The target was the sodium/calcium exchanger regulatory protein 1-like from Pollicipes pollicipes: MLYPSSEERSAWQVRSPLIGCGAHLRAGGGPLASLKRPSSTKHRLLRHPAAKMVKYDGDYKLVSSENFDEYMKAVGVGMVTRKAANALTPVVTVTVNGQHWSMKQVSSFKTSEQEFDLGVERDITTPDGRKVKSIVTKNGDTLTEKQTGDGKESTLVREFSDEGIKAVVSCNGVVCTRVYKRQ

The starting design was a 92-residue minibinder: SLEEEAAEFAEELIEELLKENKNLDKEGIEYEIYFDDDEDDIPVAEISAEYNEEEDFYIGKAKILSDDLSEEEKEMIFEIAKDLSMLFNWNF

This is the structural model for those sequences.
């Protein structure tokens, strides 16, 4: 591993041989077939006040983000990725089929999808390259995802309501809150 | 400082990516890096984020093309390439 000397400076600039057309990007597609879950409006029982049933399926737009840059630093995310992530207001599309959940994040930058089964531990690679164990559990309308590995523990709590999702994520004592509004 | 220049580079890169690309999903991306005072238009490095099918993950790579780079400059270029791969792997 090489560590930079603080004594030298250079000015860098990004030059693609084909700026505007020179990125070697290709449209990607996940292999996953989208499972269609019929959206149904359940009839209210005649109890007053009526039982509240939170519908999870839907689109949720990011409307506020607090301490996200510091959280990403704590996770080990580099400056380029942090600048991109801080600039975006993604829409998350949630699809639920029994214990199987899908969360598809769509932004002007890219589309990402995560899938999981509640209560089932899985091995994942974080965007910064760490191999971790992840498990998502549900209590009421709150999902809790715990990721453990490499001596770090991360927790993401998503509280669903008719208004949206309040997501609180933490790593190493750094807490970030991101709020999404149902579209 | 070198850190400040790396930050300016990151801002320019993101501005270009957001402006030019709406879907970064599959093949990755490749850039050449130049010094601002390069009158000869000779790249000092190449960086890329390349999709690795075996790992189902983007891998950052850097190729140093100049003999004039300090160890600090080389390390920063490698860190930028790693960061570029994180950009493709990040769930926005």
């Amino acid at each position: 591993m090489l560590y930079p000397s603080s004594e030298e400076r250079s000015a860098w600039q990004v030059r693609s041989p084909l700026i505007g057309c020179g990125a070697h990007l290709r449209a990607g597609g996940g292999p996953l077939a989208s499972l269609k879950r019929p959206s149904s409006t359940k009839h209210r029982l005649l109890r007053h006040p009526a039982a509240k049933m939170v519908k999870y399926d839907g689109d949720y737009k990011l409307v506020s983000s607090e301490n996200f840059d510091e959280y990403m630093k704590a996770v080990g995310v580099g400056m380029v990725t942090r600048k991109a992530a801080n600039a975006l207001t993604p829409v998350v599309t949630v699809t639920v089929n029994g214990q199987h959940w899908s969360m598809k994040q769509v932004s002007s930058f890219k589309t990402s999808e995560q899938e999981f089964d509640l209560g089932v531990e899985r091995d994942i690679t974080t965007p910064d390259g760490r191999k971790v164990k992840s498990i998502v559990t549900k209590n009421g309308d709150t999902l809790t995802e715990k990721q453990t590995g490499d001596g770090k523990e991360s927790t993401l709590v998503r509280e669903f309501s008719d208004e949206g999702i309040k997501a609180v994520v933490s790593c190493n004592g750094v807490v970030c809150t991101r709020v999404y509004k149902r579209q | 400082s070198l850190e400040e220049e790396a930050a300016e580079f990151a801002e320019e890169l993101i501005e270009e990516l957001l402006k030019e690309n709406k879907n970064l999903d599959k093949e990755g991306i490749e850039y050449e890096i130049y010094f601002d005072d390069d009158e000869d238009d000779i790249p000092v490095a190449e960086i890329s984020a390349e999709y690795n099918e075996e790992e189902d993950f983007y891998i950052g790579k850097a190729k140093i093309l100049s003999d004039d780079l300090s160890e600090e400059e080389k390390e920063m270029i490698f860190e930028i390439a790693k960061d570029l791969s994180m950009l493709f792997n990040w769930n926005f």

The site centred on the target's helix from Met79 to Ala87 and its loops around Phe109 and Pro127. The binder laid its first helix across the target's Met79, Val80, Lys83 and Ala84, while Asp83 on its second helix hydrogen-bonded to the start of that target helix. Its Trp90 and Phe92 sat between the helix and the loops. All structures and binding effects described here were predicted by computation, and none was measured.

## Mutant 1: E5T

E5T left predicted affinity about the same, and the starting design remained the parent. The pose shifted, but neither glutamate nor threonine at this first-helix position made lasting contact with the target.

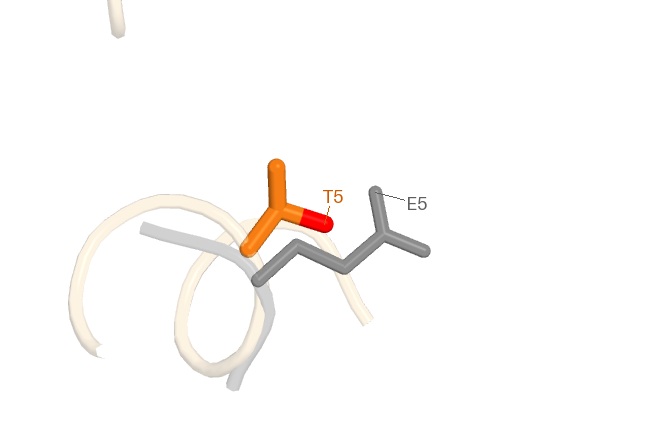
E5T, with the old side chain gray and the new one orange; target residues, blue in close-ups, are too distant to appear here. Each close-up shows one of several predicted models, with close polar atoms joined by dashes; the text counts only contacts that most of the models share.

## Mutant 2: I14A/E20Q/E27K

I14A/E20Q/E27K was expected to be a stronger binder and became the parent. Ala14 kept the isoleucine's contacts with the target's Val80, Lys83 and Ala84, while positions 20 and 27 stayed off the interface. As the pose shifted, binder Leu18 gained target Ala84 and Leu88, and binder Leu87 settled against Thr81, although the binder's Leu17 and Trp90 lost contacts. The smaller alanine may have let the helices sit closer, but its effect was not isolated.

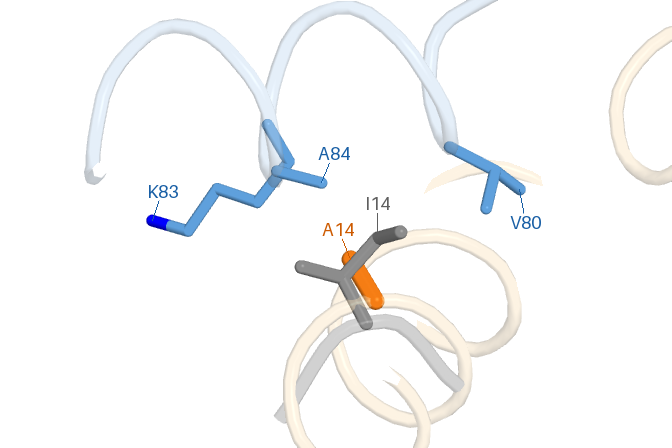
I14A beside target Val80, Lys83 and Ala84, with the old binder superposed on the new pose.

## Mutant 3: L24V/E32I/L87H

With L24V/E32I/L87H, predicted affinity decreased sharply, and the edits were dropped. The binder took a different pose, in which His87 lacked the leucine's contact with target Ala84 and its backbone hydrogen bond to Lys110. Val24 only grazed target Phe109, where leucine had rested, and position 32 remained out of contact. A polar histidine and a shorter valine could both have weakened this hydrophobic patch.

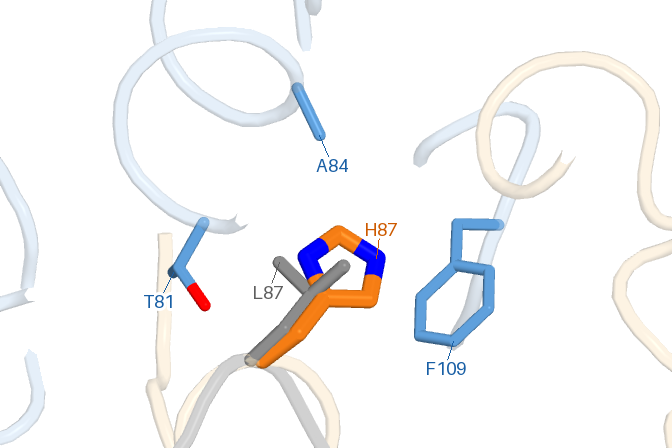
L87H among target Thr81, Ala84 and Phe109, with the old binder superposed on the new pose.

## Mutant 4: E46Q/M86L/N91V

E46Q/M86L/N91V was expected to be a weaker binder and was set aside. Leu86 kept the target's Pro127 and Asp128 but lost Val77, which the longer methionine had reached. Valine at 91 could not replace the asparagine's hydrogen bond to target Ser112. Either loss might explain the result; position 46 had no stable partner on the target.

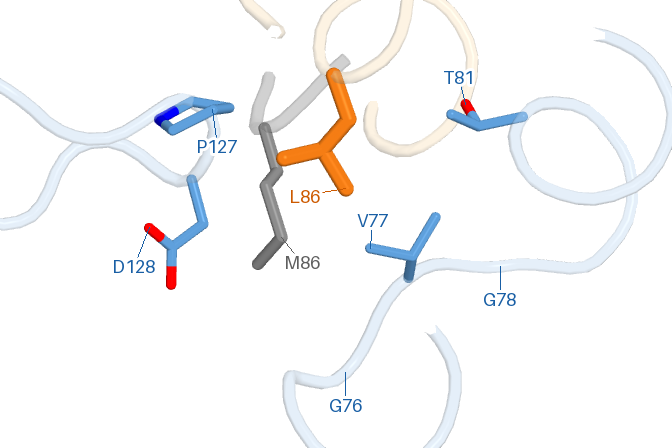
M86L with target Gly76, Val77, Gly78, Thr81, Pro127 and Asp128.

## Mutant 5: E30N/E32Q/L87F

Predicted affinity decreased with E30N/E32Q/L87F, so the parent stood. Positions 30 and 32 lay outside the interface. Phe87 still touched the target's Thr81, Ala84 and Phe109, but its backbone bond to Lys110 disappeared, and new binder contacts with target Glu7 and Arg9 did not compensate. Histidine had lost the same bond, suggesting that rings fitted here less well than leucine, though neither was tested alone.

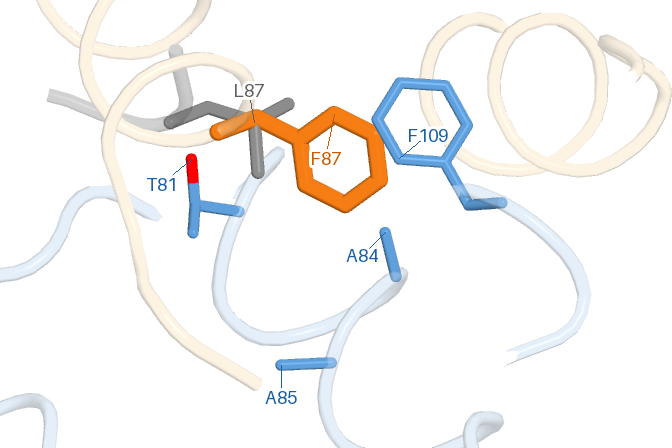
L87F with target Thr81, Ala84, Ala85 and Phe109.

## Mutant 6: N21G/I29V/F88M

Predicted affinity increased with N21G/I29V/F88M, and all three edits were carried forward. Their own contacts were unchanged: Gly21 brushed target Ser108 and Phe109, Val29 stayed off the target, and Met88 kept the backbone bond to target Lys110. The pose shifted, however, bringing binder Ile59 against target Trp12 and pairing the backbones of binder Gly60 and Ile64 with target Ala11 and Glu7. This added surface may account for the gain, which cannot be assigned to any one edit.

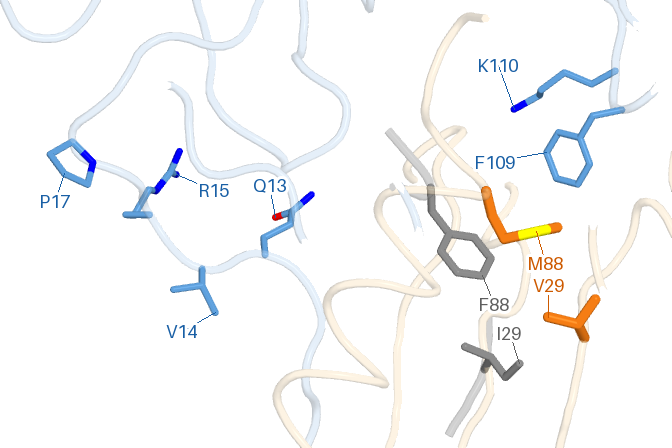
F88M and I29V with target Gln13, Val14, Arg15, Pro17, Phe109 and Lys110.

## Mutant 7: L13K

L13K gave what was expected to be a weaker binder and was discarded. Leu13 had leaned on the target's Val80, whereas lysine found no steady partner, probably because a flexible, charged side chain covers a valine poorly. The binder's Lys22 also lost its hydrogen bond to the backbone of target Ser107.

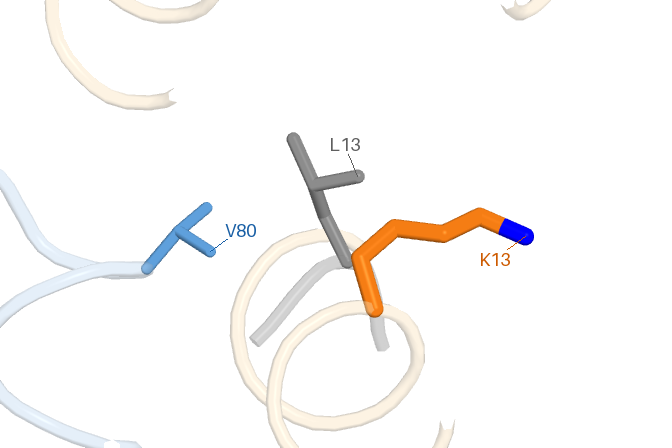
L13K beside target Val80.

## Mutant 8: F57Y

F57Y made no appreciable difference to predicted affinity and was not kept. Tyrosine preserved the ring's contacts with target Thr125, Pro127 and Gly129 and added hydrogen bonds to that loop's backbone. In the shifted pose, though, the binder lost its backbone pairing with target Ala11 and Glu7 and its salt bridge to Glu7, perhaps cancelling the benefit.

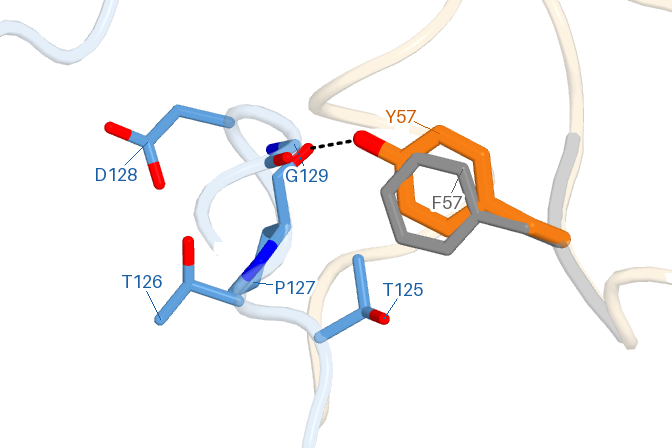
F57Y beside target Thr125 through Gly129, with the old binder superposed on the new pose.

## Mutant 9: K74R

K74R was expected to bind about as well as the parent, which stayed in place. Arginine, also positively charged, maintained the lysine's salt bridge with target Glu7. The pose shifted and some contacts with target Ala11 and Trp12 lapsed, at no evident net cost.

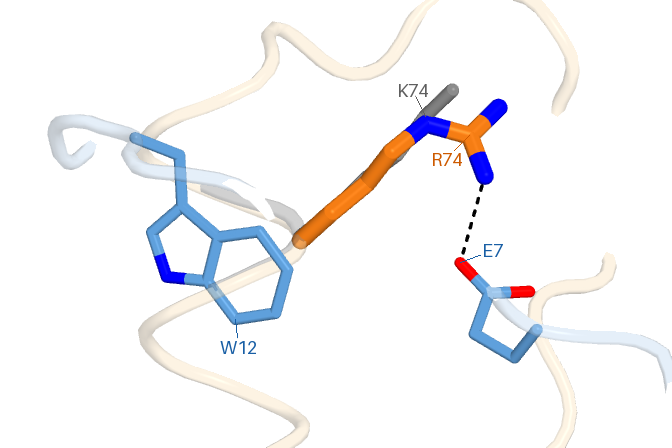
K74R with target Glu7 and Trp12, with the old binder superposed on the new pose.

## Mutant 10: D83L

D83L was expected to be a much weaker binder and was rejected. Asp83 had hydrogen-bonded to the backbone of target Met79, Val80 and Thr81, and to the Thr81 side chain. That arrangement resembled a helix cap, in which a carboxylate satisfies the exposed amides of a helix's first turn. Leucine's side chain cannot do this, which probably explains the loss. It merely rested against target Thr81 and Ala84 in a different pose.

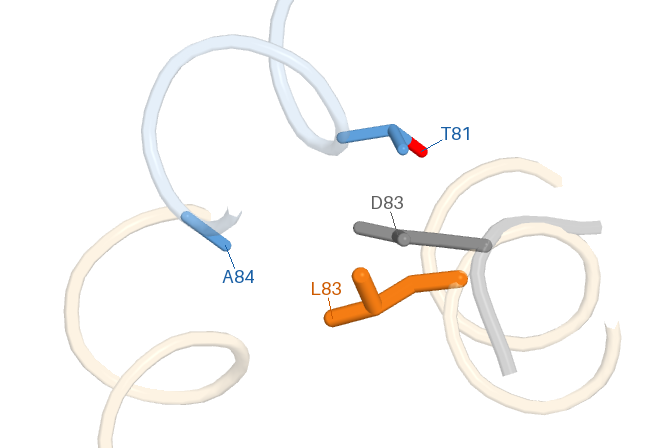
D83L with target Thr81 and Ala84, with the old binder superposed on the new pose.

## Mutant 11: K82V

After K82V, predicted affinity was essentially unchanged, and lysine was retained. Valine still touched target Ala11 but no longer reached Val14, while binder Phe57 picked up target Thr126. Neither length nor charge seemed critical at position 82.

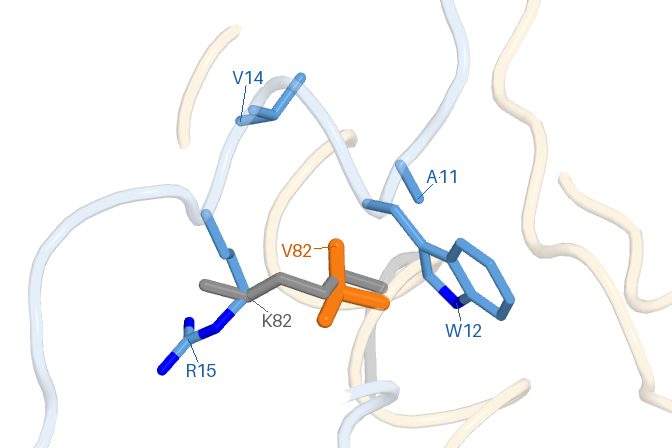
K82V with target Ala11, Trp12, Val14 and Arg15.

## Mutant 12: Y31R

Y31R increased predicted affinity and gave the new parent. Neither tyrosine nor arginine at this strand position engaged the target consistently. Elsewhere, binder Phe57 gained target Thr126, and binder Asn91 exchanged target Ala23 for Gln114. These small changes do not clearly explain the result, especially as the Thr126 contact had also appeared with K82V.

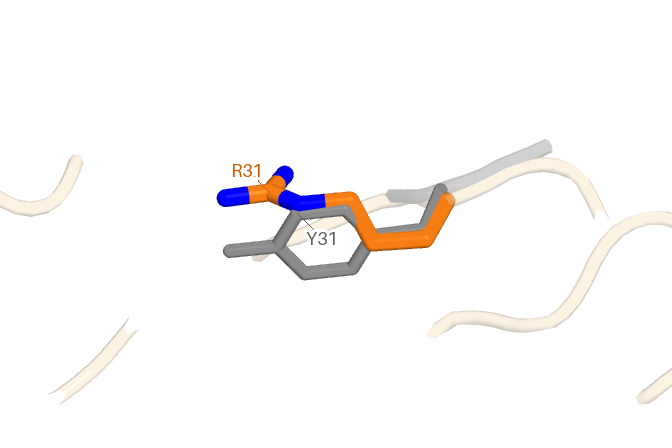
Y31R, with no target residue near enough to be drawn.

## Mutant 13: L13P

L13P caused a large decrease in predicted affinity and was not carried forward. Like lysine, proline lost the contact with target Val80, but here the pose also shifted: binder Ala10 left target Met79 and Val80, and binder Leu18 left target Leu88. Proline lacks the amide hydrogen that a helix needs, so it probably distorted the binder's first helix.

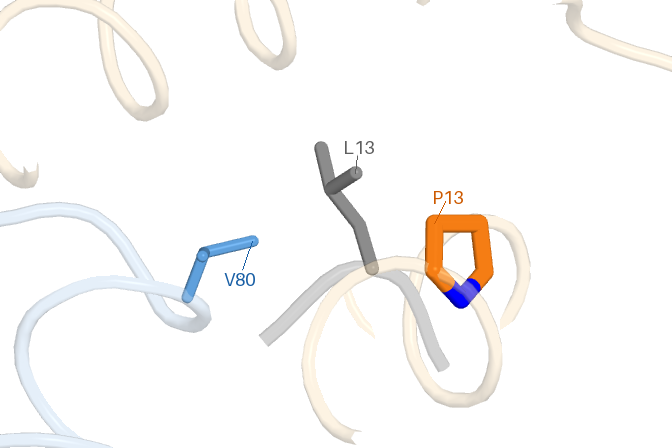
L13P beside target Val80.

## Mutant 14: L65M

With L65M, predicted affinity held roughly level, and the parent was kept. Leu65, in a binder loop, had only skimmed the target's Pro4 and Ser5, so there was apparently little to lose when methionine made no persistent contact.

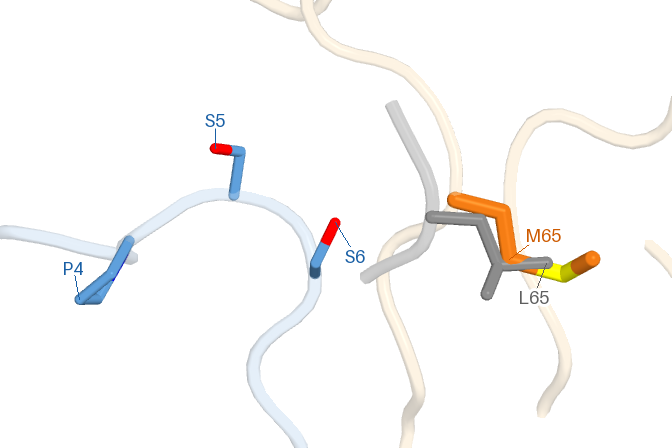
L65M near target Pro4, Ser5 and Ser6.

## Mutant 15: L65V

L65V was expected to be neither a stronger nor a weaker binder, so leucine stayed. Valine also gave up the faint contact with target Pro4 and Ser5, and a shift in pose brought binder Trp90 against target Met72. Both substitutions suggested that position 65 was peripheral.

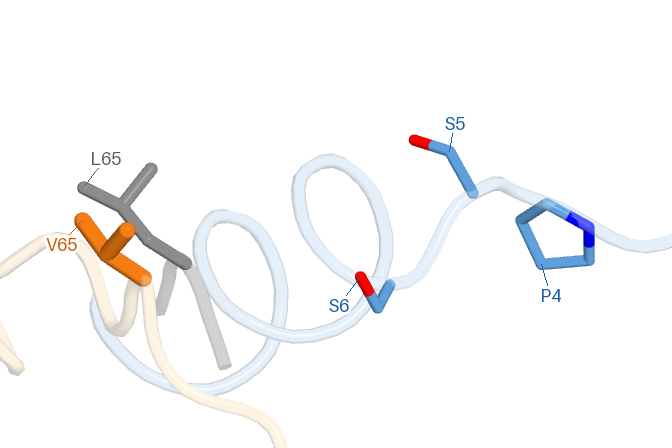
L65V near target Pro4, Ser5 and Ser6.

## The resulting design

The best design was mutant 12, which carried I14A/E20Q/N21G/E27K/I29V/Y31R/F88M. It was expected to be a much stronger binder than the starting design, and its interface was modelled with confidence.

Its sequence was: SLEEEAAEFAEELAEELLKQGKNLDKKGVEREIYFDDDEDDIPVAEISAEYNEEEDFYIGKAKILSDDLSEEEKEMIFEIAKDLSMLMNWNF

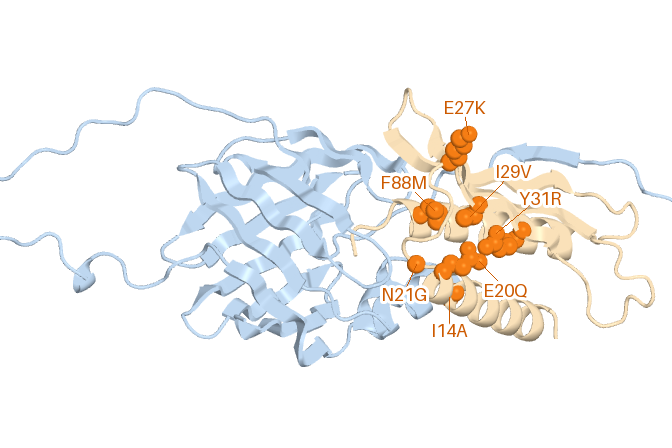
The whole final complex, with the target pale blue, the binder pale orange and side chains that differ from the start as orange spheres.

## What the target wants

The predictions favored a polar anchor set among hydrophobic contacts. Single edits gave the clearest evidence: the binder needed aspartate at 83 to cap the target's helix and leucine at 13 to cover its Val80. Grouped edits pointed, less certainly, to a small alanine at 14, leucines at 24 and 87 against target Phe109, methionine at 86 spanning target Val77 and Pro127, and asparagine at 91 beside target Ser112. The binder's Leu18, Trp90 and Phe92 completed the hydrophobic surface but were never varied.

Further out, either phenylalanine or tyrosine at 57 suited the target's Pro127 loop, and either lysine or arginine at 74 paired with its Glu7. Backbone pairing with the target's N-terminal segment accompanied a predicted gain, and arginine at 31 helped without steady contact. Binder positions 5, 65 and 82 tolerated the changes tried. The predictions argued against a hydrophobic replacement for Asp83, lysine or especially proline at 13 and, more tentatively, a ring at 87.